Q: The target is an F-box domain-containing protein from Gigasporaceae: MIFQSKSRQKQRRSYFQSLAPETFLQICTYLSPIDLLSLSKVCKQFYNDLSIVESSTTIQKIWQQSRLKFMPYRILGPPKGMNERNYIRLLIEEKCLFCGKKSRTSKTYWDIGVRACLSCFKKRTTTGYQLFCSDPTACKILRFIPYTKAKNGTKTYWKFLIKSKINEYNSLFENDRFEWFCQQSKQVESIECELASRWHEDYINKLK
The starting binder is a nanobody: EVQLVESGGGLVQAGGSLRLSCVASGINIGINYLAWYRQPPGNERDWVATIVLIYINYADSVKGRFTVSRDNAKNTLYLQMNSLEPEDTATYYCWDYENDIWGQGTLVTVSS

This is the structural model for those sequences.
Amino acid sequence: MIFQSKSRQKQRRSYFQSLAPETFLQICTYLSPIDLLSLSKVCKQFYNDLSIVESSTTIQKIWQQSRLKFMPYRILGPPKGMNERNYIRLLIEEKCLFCGKKSRTSKTYWDIGVRACLSCFKKRTTTGYQLFCSDPTACKILRFIPYTKAKNGTKTYWKFLIKSKINEYNSLFENDRFEWFCQQSKQVESIECELASRWHEDYINKLK
Amino acid sequence: EVQLVESGGGLVQAGGSLRLSCVASGINIGINYLAWYRQPPGNERDWVATIVLIYINYADSVKGRFTVSRDNAKNTLYLQMNSLEPEDTATYYCWDYENDIWGQGTLVTVSS
């Protein structure tokens, strides 16, 4: 009687949604990454609350601590430019980013931070020989572009990274190009170290 | 069918700001390689900025003044242009790399 005041159907969502923000966030600190993703799908309010990672240090920490607690072999944080929620989605969700389909051939390509099936990967990448045939000047900048090694050891490059790097190079005045080469060389070295660490972490997680 | 529609162009005084929009259909603006180009009167199209996934890059001439963003819910790409100069006068186009599709363009005129 005392706990019955109104329609139970009407009260169910209102009761849970009426929690103080601090109490809701406290509950979220106990949830796994899968549970957090599921909770964000329950209603628009929860989706909005949990998706504001960029504007809330508290929400970012909730996603981060959930990863560290429930995915102990995923110690590396998100790649530069990726928020914690999207990083968790990359680690857990099995769909190809480009076609939306699940595939046994899907891999995480850390050079651009996506999951892609083999078909979508091949469509959007090229080799050094193919580059020479289509844009010989692209070869000048090839050493500054991260690549993925194919099974046979062939270096494979994302076409849009090539295009973006060519645009950057062509936008420079001639006097600025030497300094640009120096900066690109430093950047590539740092990127290669990070990619090696991420591929290694993937390998360790695969053994589980 | 893939289609891109730019808007937001107009006349603005030097030092002013404008925000251009590019509404996309038939593609997912959140994953496609998209770019802003501009064509000054009587000249060829020049690259302005690129956005693909988390990667954003700008031409040196606009770096620090222009910002690319997108709203995935509206499937819309934006170009925020600040501190505009007369040299920024051009027709601005959005472009989708994968399909090689251009919008109709939107004219920006910056008066001194």
């Amino acid at each position: 009687m005392i706990f019955q005041s109104k329609s139970r159907q009407k009260q169910r969502r209102s009761y849970f949604q009426s929690l103080a923000p601090e109490t809701f966030l406290q509950i979220c600190t106990y949830l796994s990454p899968i549970d957090l993703l599921s909770l964000s799908k329950v209603c628009k309010q929860f989706y909005n609350d949990l998706s504001i990672v960029e504007s809330s240090t508290t929400i970012q920490k909730i996603w981060q601590q959930s990863r560290l607690k429930f995915m102990p072999y995923r110690i590396l944080g998100p790649p530069k430019g990726m928020n914690e929620r999207n990083y968790i989605r990359l680690l857990i969700e099995e769909k190809c980013l480009f076609c939306g389909k699940k595939s046994r051939t899907s891999k995480t390509y850390w050079d651009i931070g996506v999951r892609a099936c083999l078909s979508c990967f091949k469509k959007r990448t090229t080799t050094g020989y193919q580059l020479f045939c289509s844009d010989p000047t692209a070869c000048k900048i090839l050493r500054f572009i991260p690549y993925t090694k194919a099974k046979n050891g062939t270096k494979t490059y994302w076409k849009f990274l090539i295009k973006s790097k060519i645009n950057e190079y062509n936008s420079l005045f001639e006097n600025d190009r030497f300094e640009w080469f120096c900066q690109q060389s430093k950047q590539v070295e740092s990127i290669e170290c990070e990619l090696a660490s991420r591929w290694h972490e993937d390998y360790i997680n695969k053994l589980k | 069918e893939v289609q891109l529609v730019e808007s937001g162009g107009g006349l603005v005084q030097a030092g002013g700001s404008l925000r251009l929009s590019c509404v996309a259909s038939g593609i997912n603006i959140g994953i496609n390689y998209l770019a802003w180009y501009r064509q000054p009167p009587g000249n060829e199209r020049d690259w302005v900025a690129t956005i693909v996934l988390i990667y954003i890059n700008y031409a040196d001439s606009v770096k620090g003044r222009f910002t690319v963003s997108r709203d995935n819910a509206k499937n819309t790409l934006y170009l925020q242009m600040n501190s505009l100069e007369p040299e920024d006068t051009a027709t601005y186009y959005c472009w989708d790399y994968e399909n090689d599709i251009w919008g109709q363009g939107t004219l920006v005129t910056v008066s001194s």
Where do they meet?

A: The nanobody covers a largely hydrophobic target patch that includes Leu97, Phe98, Ile112, Val114 and Phe160, bordered by charged residues such as Arg124, Lys163 and Glu168. CDR1 and CDR2 lie on the patch, CDR3 reaches the basic residues, and framework Trp47 rests against a target helix. Numbering is sequential along each chain, with no antibody scheme. The structures are computed rather than measured, so every effect on binding is a prediction.

Q: What happens in the first trial, G30E/Y33F/Y97E?

A: It is predicted to be beneficial and becomes the working design. In CDR3, Tyr97 lies against target Lys159, whereas Glu97 forms a salt bridge with target Lys163. In CDR1, Phe33 keeps the tyrosine's contacts with target Phe160 and Lys163, and position 30 has no steady partner before or after. Binder Asn57 also gains a hydrogen bond to the backbone of target Ser164. The new charge pair plausibly helps, though no mutation is tested alone.

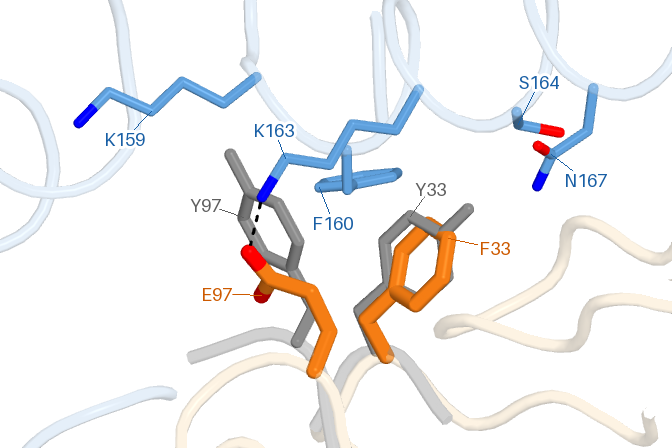
Y33F and Y97E, with old side chains in gray, new ones in orange, and target residues including Lys159, Phe160 and Lys163 in blue. Each close-up shows one of several predicted models, with close polar atoms joined by dashes; some don't hold up in repeat predictions, and the text doesn't count them.

Q: What about F33R/Y55L?

A: The pair is predicted to be strongly deleterious and is dropped. No reliable complex emerges, so only the old contacts can guide us. Arginine would put a positive charge where binder Phe33 meets target Phe160 and Lys163. In CDR2, leucine replaces a tyrosine that touches target Ile112 and Leu161 and hydrogen-bonds to the backbone of Asp111. Either mutation could contribute.

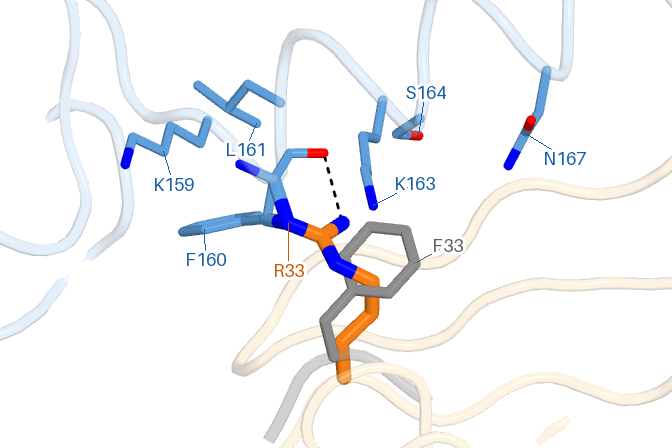
F33R beside target Phe160, Lys163 and Asn167.

Q: How does L53K/A59N/E97D fare?

A: It is predicted to be neutral, so the working design stays. In CDR2, Leu53 contacts target Ile112, Val114 and Phe160, while Lys53 contacts Leu97 and Val114, perhaps through its hydrocarbon stem. Binder position 59 only grazes target Ser171 either way, and Asp97 preserves the salt bridge to target Lys163.

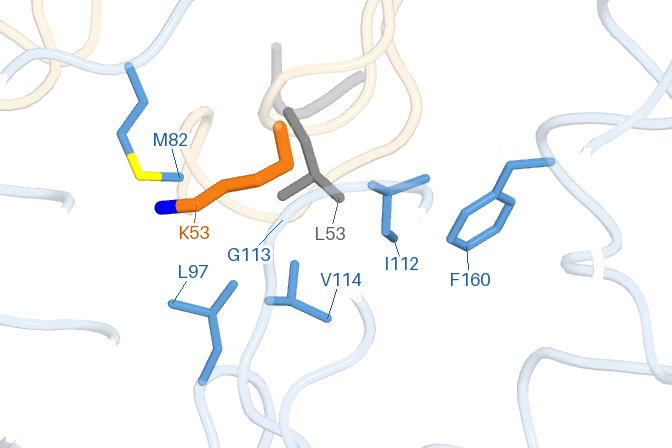
L53K among target Leu97, Ile112, Val114 and Phe160.

Q: And Y55E/A59M/E98Q?

A: This set is predicted to be strongly deleterious and is not kept. The binder cannot be placed with confidence. Glu55 would bring a charge to the nonpolar target residues Ile112 and Leu161, and Gln98 in CDR3 cannot make the glutamate's salt bridge with target Lys123. Both are plausible costs, and an effect of the larger Met59 cannot be excluded.

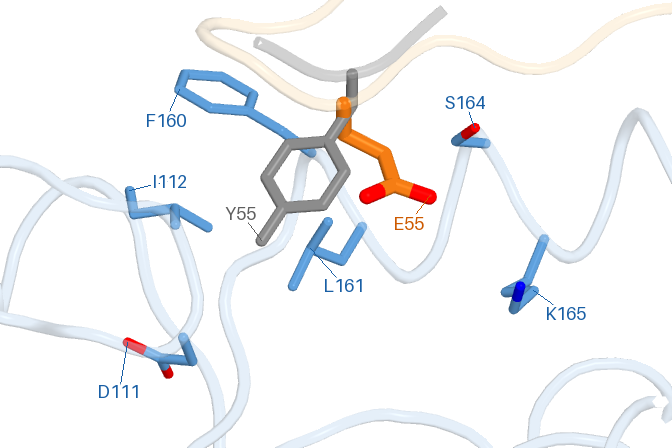
Y55E near target Asp111, Ile112 and Leu161.

Q: What does I31W/F33L do in CDR1?

A: It too is predicted to be strongly deleterious, leaving the working design unchanged. Ile31 sits against target Leu97 and Phe98, where tryptophan may be too bulky, and Leu33 removes the aromatic ring next to target Phe160. With no dependable model of the new complex, these remain inferences.

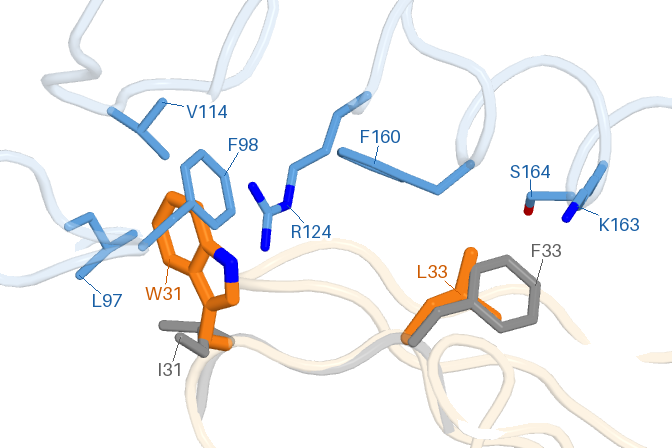
I31W and F33L, laid onto the earlier design's pose, with target Leu97, Phe98, Phe160 and Lys163.

Q: What comes of F33Y/V52I?

A: The predicted effect is neutral, and neither mutation is carried forward. Tyr33 retains the ring contacts with target Phe160 and Lys163 and adds a hydrogen bond to Asn167. Ile52 in CDR2 meets target Phe160 as valine does. An extra hydrogen bond need not help, since both partners must give up bonds to water.

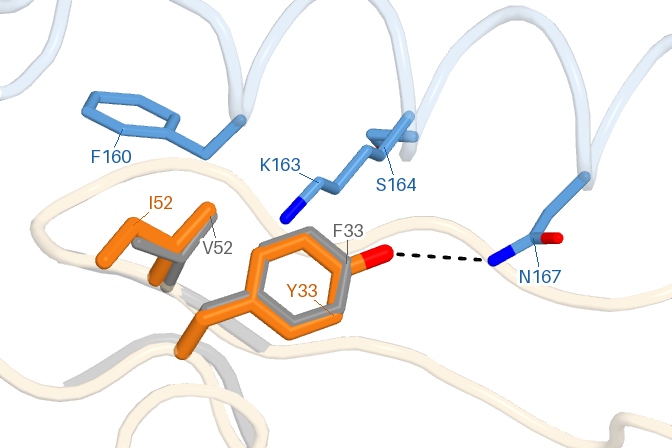
F33Y and V52I with target Phe160, Lys163 and Asn167.

Q: How about I31V/L53I?

A: This pair is predicted to be beneficial and joins the working design. Val31 keeps target Leu97 but loses Phe98, and binder position 53 shifts from target Ile112, Val114 and Phe160 to Leu97. Both side chains remain hydrophobic, as suits the patch, but the contacts do not explain the gain.

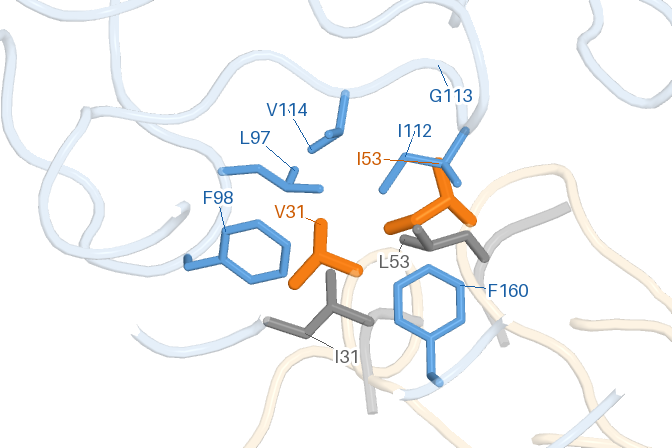
I31V and L53I with target Leu97, Phe98, Ile112 and Val114.

Q: What is the result of F33Y/I53L/E98D?

A: It is predicted to be strongly deleterious and is set aside. Glu98 forms a salt bridge with target Arg124, which the shorter Asp98 hardly reaches. Tyr33 trades target Arg124 for Lys163, and Leu53 adds target Val114 and Phe160. Meanwhile binder Ile54 loses target Met82 and Ile112, and binder Tyr55 loses Leu161. The missing bridge and loosened CDR2 may both matter.

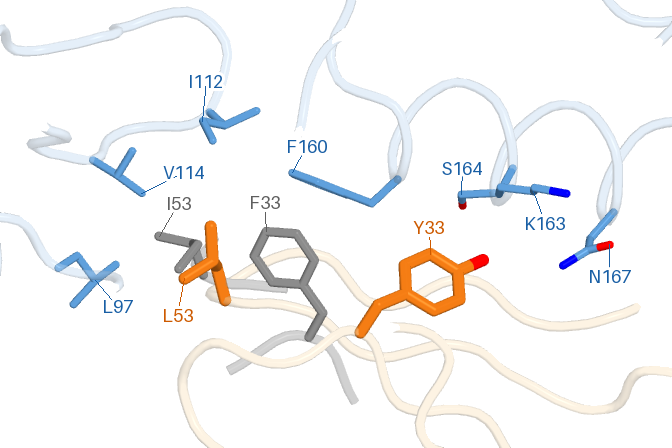
I53L and F33Y with target Leu97, Val114, Phe160 and Lys163.

Q: And F33I/I53Y/E98H, at the same positions?

A: Again the prediction is strongly deleterious, and the working design stands. There is no trustworthy pose to inspect. Ile33 removes the ring that meets target Arg124 and Phe160, Tyr53 may crowd target Leu97, and His98 gives up the negative charge paired with target Arg124.

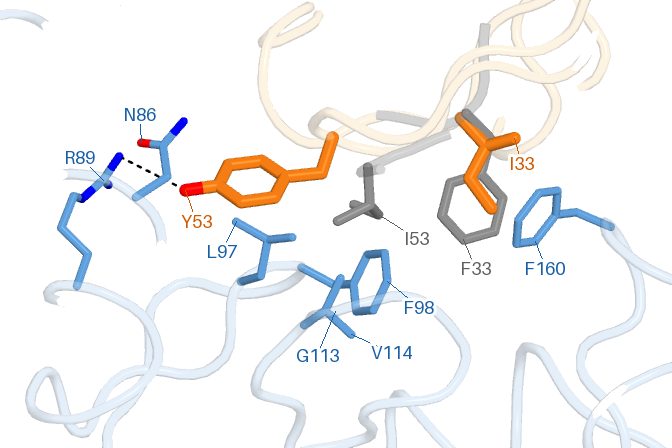
I53Y and F33I with target Leu97, Phe98, Val114 and Phe160.

Q: What does V52Y/N57T do in CDR2?

A: It is predicted to be neutral and is not adopted. Tyr52 keeps valine's contact with target Phe160 and extends to Phe98. Thr57 loses the asparagine's hydrogen bonds to target Ser164 and Glu168, merely brushing both. A gain and a loss may cancel.

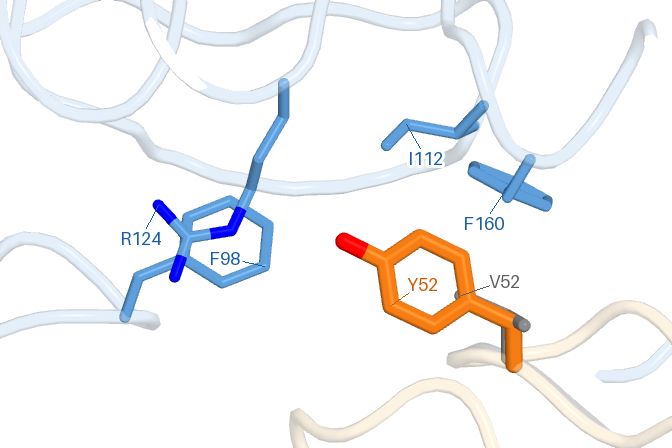
V52Y with target Phe98, Ile112, Arg124 and Phe160.

Q: What about T50S/V52Y/N57T?

A: This combination is predicted to be beneficial, and all three mutations enter the working design. Tyr52 contacts target Phe160, and Thr57 again only skims target Ser164 and Glu168. The sole difference from the previous trial is T50S in CDR2, so removing that methyl group appears to help in this background. The contacts do not show why: Thr50 scarcely touches target Ser164, and Ser50 makes only glancing contact with it and Asn167.

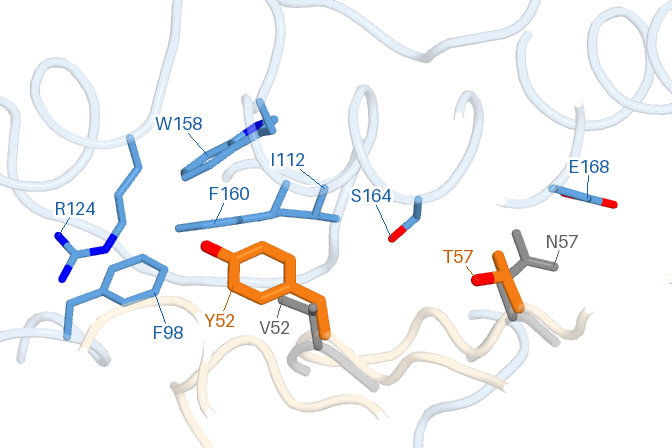
V52Y and N57T with target Phe98, Phe160, Ser164 and Glu168.

Q: How does I53M/Y55F/E97D compare?

A: It is predicted to be deleterious and is discarded. Met53 keeps target Phe98 and Val114 but exchanges Ile112 for Leu97, and binder Ile54 also loses Ile112. Phe55 lacks the hydrogen bond to the backbone of target Asp111 and moves from Leu161 to Phe160. Asp97 still pairs with target Lys163, and binder Glu98 gains a bridge to Lys123, so disturbed CDR2 packing seems the likelier cost.

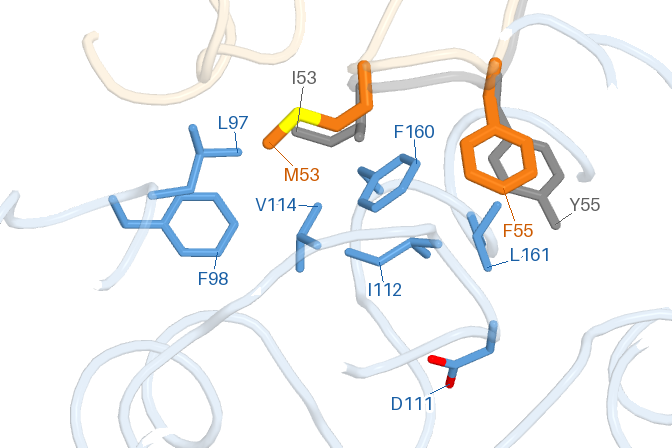
I53M and Y55F with target Leu97, Asp111, Ile112 and Leu161.

Q: What happens with Y55T/N99S?

A: The pair is predicted to be beneficial and is carried forward. Thr55 keeps target Leu161 while giving up Ile112 and the hydrogen bond to Asp111, so that bond appears dispensable. Binder Ile54 gains target Pro79, perhaps because a smaller neighbor lets the loop settle differently. Position 99 in CDR3 has no steady target contact in either form, though it could act indirectly.

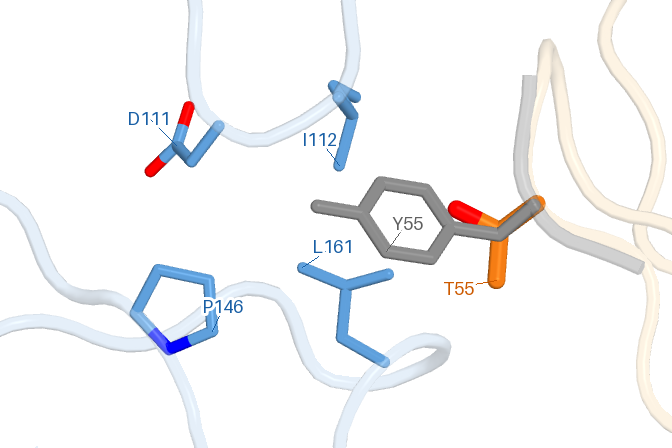
Y55T with target Asp111, Ile112 and Leu161.

Q: And I53L/I54V/T57N?

A: These mutations are predicted to be strongly deleterious, and none is kept. The variant has no convincing placement on the target. In the working design, Ile53 meets target Phe98 and Ile112, Ile54 meets target Pro79, Gly81, Met82 and Ile112, and Thr57 meets target Ser164. Changing the branching at 53 while shortening 54 may spoil a close fit. Asn57 is tolerated in earlier designs, but its effect here is not isolated.

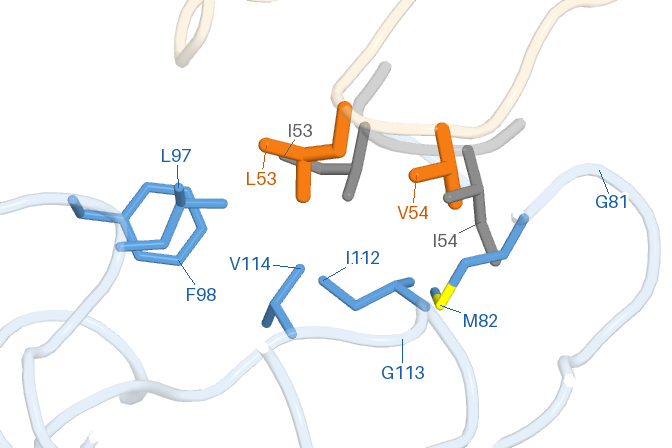
I53L and I54V with target Gly81, Met82, Phe98 and Ile112.

Q: What does F33N/T57I give?

A: A deleterious effect is predicted, so the working design stays. Asn33 retains target Phe160 but loses Lys163, while Ile57 touches target Glu168 as well as Ser164. Nearby contacts rearrange, with binder Thr55 moving from target Leu161 to Phe160 and binder Glu97 losing Phe160. A small polar residue at 33 probably covers this surface less well than a ring.

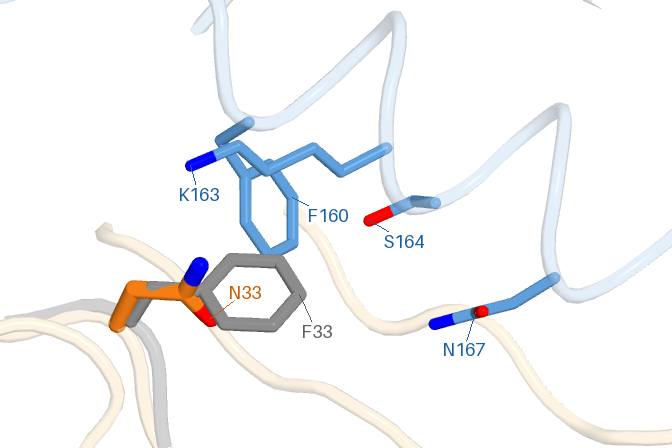
F33N with target Phe160, Lys163, Ser164 and Asn167.

Q: How does V31D/F33Y/I54N fare?

A: It is predicted to be strongly deleterious and is dropped. Asp31 keeps target Phe98 but loses Leu97. Asn54 only brushes the target surface around Gly81, Met82 and Ile112 that isoleucine covers. Tyr33 again hydrogen-bonds to target Asn167, as in an earlier neutral trial, so the likelier problem is placing polar groups at 31 and 54 against nonpolar surface.

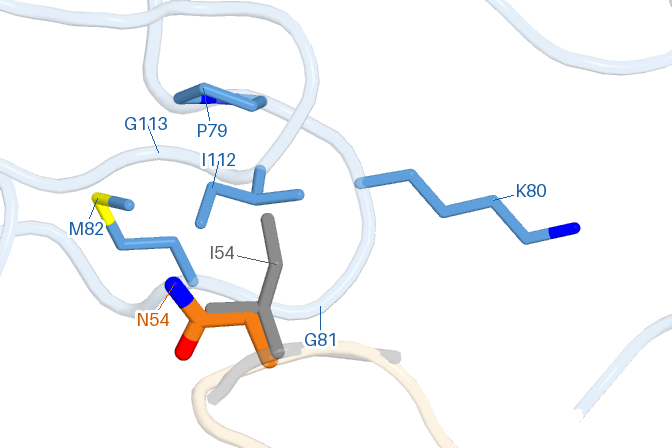
I54N with target Pro79, Gly81, Met82 and Ile112.

Q: Which design is best overall?

A: The one carrying G30E/I31V/Y33F/T50S/V52Y/L53I/Y55T/N57T/Y97E/N99S. Together these mutations are predicted to be strongly beneficial relative to the start, and the interface is modeled with confidence. Its sequence is: EVQLVESGGGLVQAGGSLRLSCVASGINIEVNFLAWYRQPPGNERDWVASIYIITITYADSVKGRFTVSRDNAKNTLYLQMNSLEPEDTATYYCWDEESDIWGQGTLVTVSS

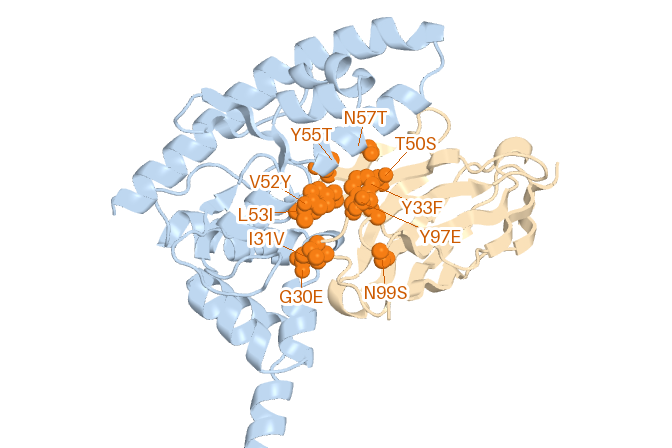
The final complex, with the target in pale blue, the binder in pale orange and side chains that differ from the start as orange spheres.

Q: What does this target want from a binder?

A: The predictions favor a closely fitted hydrophobic center. Binder Val31 and Ile53 together cover target Leu97, Phe98 and Ile112, and binder Ile54 reaches the target loop from Pro79 to Met82. Aromatic rings at binder positions 33 and 52 meet target Phe160, while small residues suffice at 50, 55 and 57.

At the rim, they favor an acid at binder position 97 for target Lys163. The framework contributes too: Trp47 lies on target Asn167, Glu168 and Ser171, and binder Lys63 pairs with Glu168. Binder Glu98 seems worth keeping, since every variant replacing it fares much worse, although its salt bridge is absent from the final model.

The predictions disfavor variants with a nonaromatic residue at binder position 33, a bulky or charged one at 31, or a shorter or polar one at 54. Those mutations all come with others, so each warning is an inference from combinations.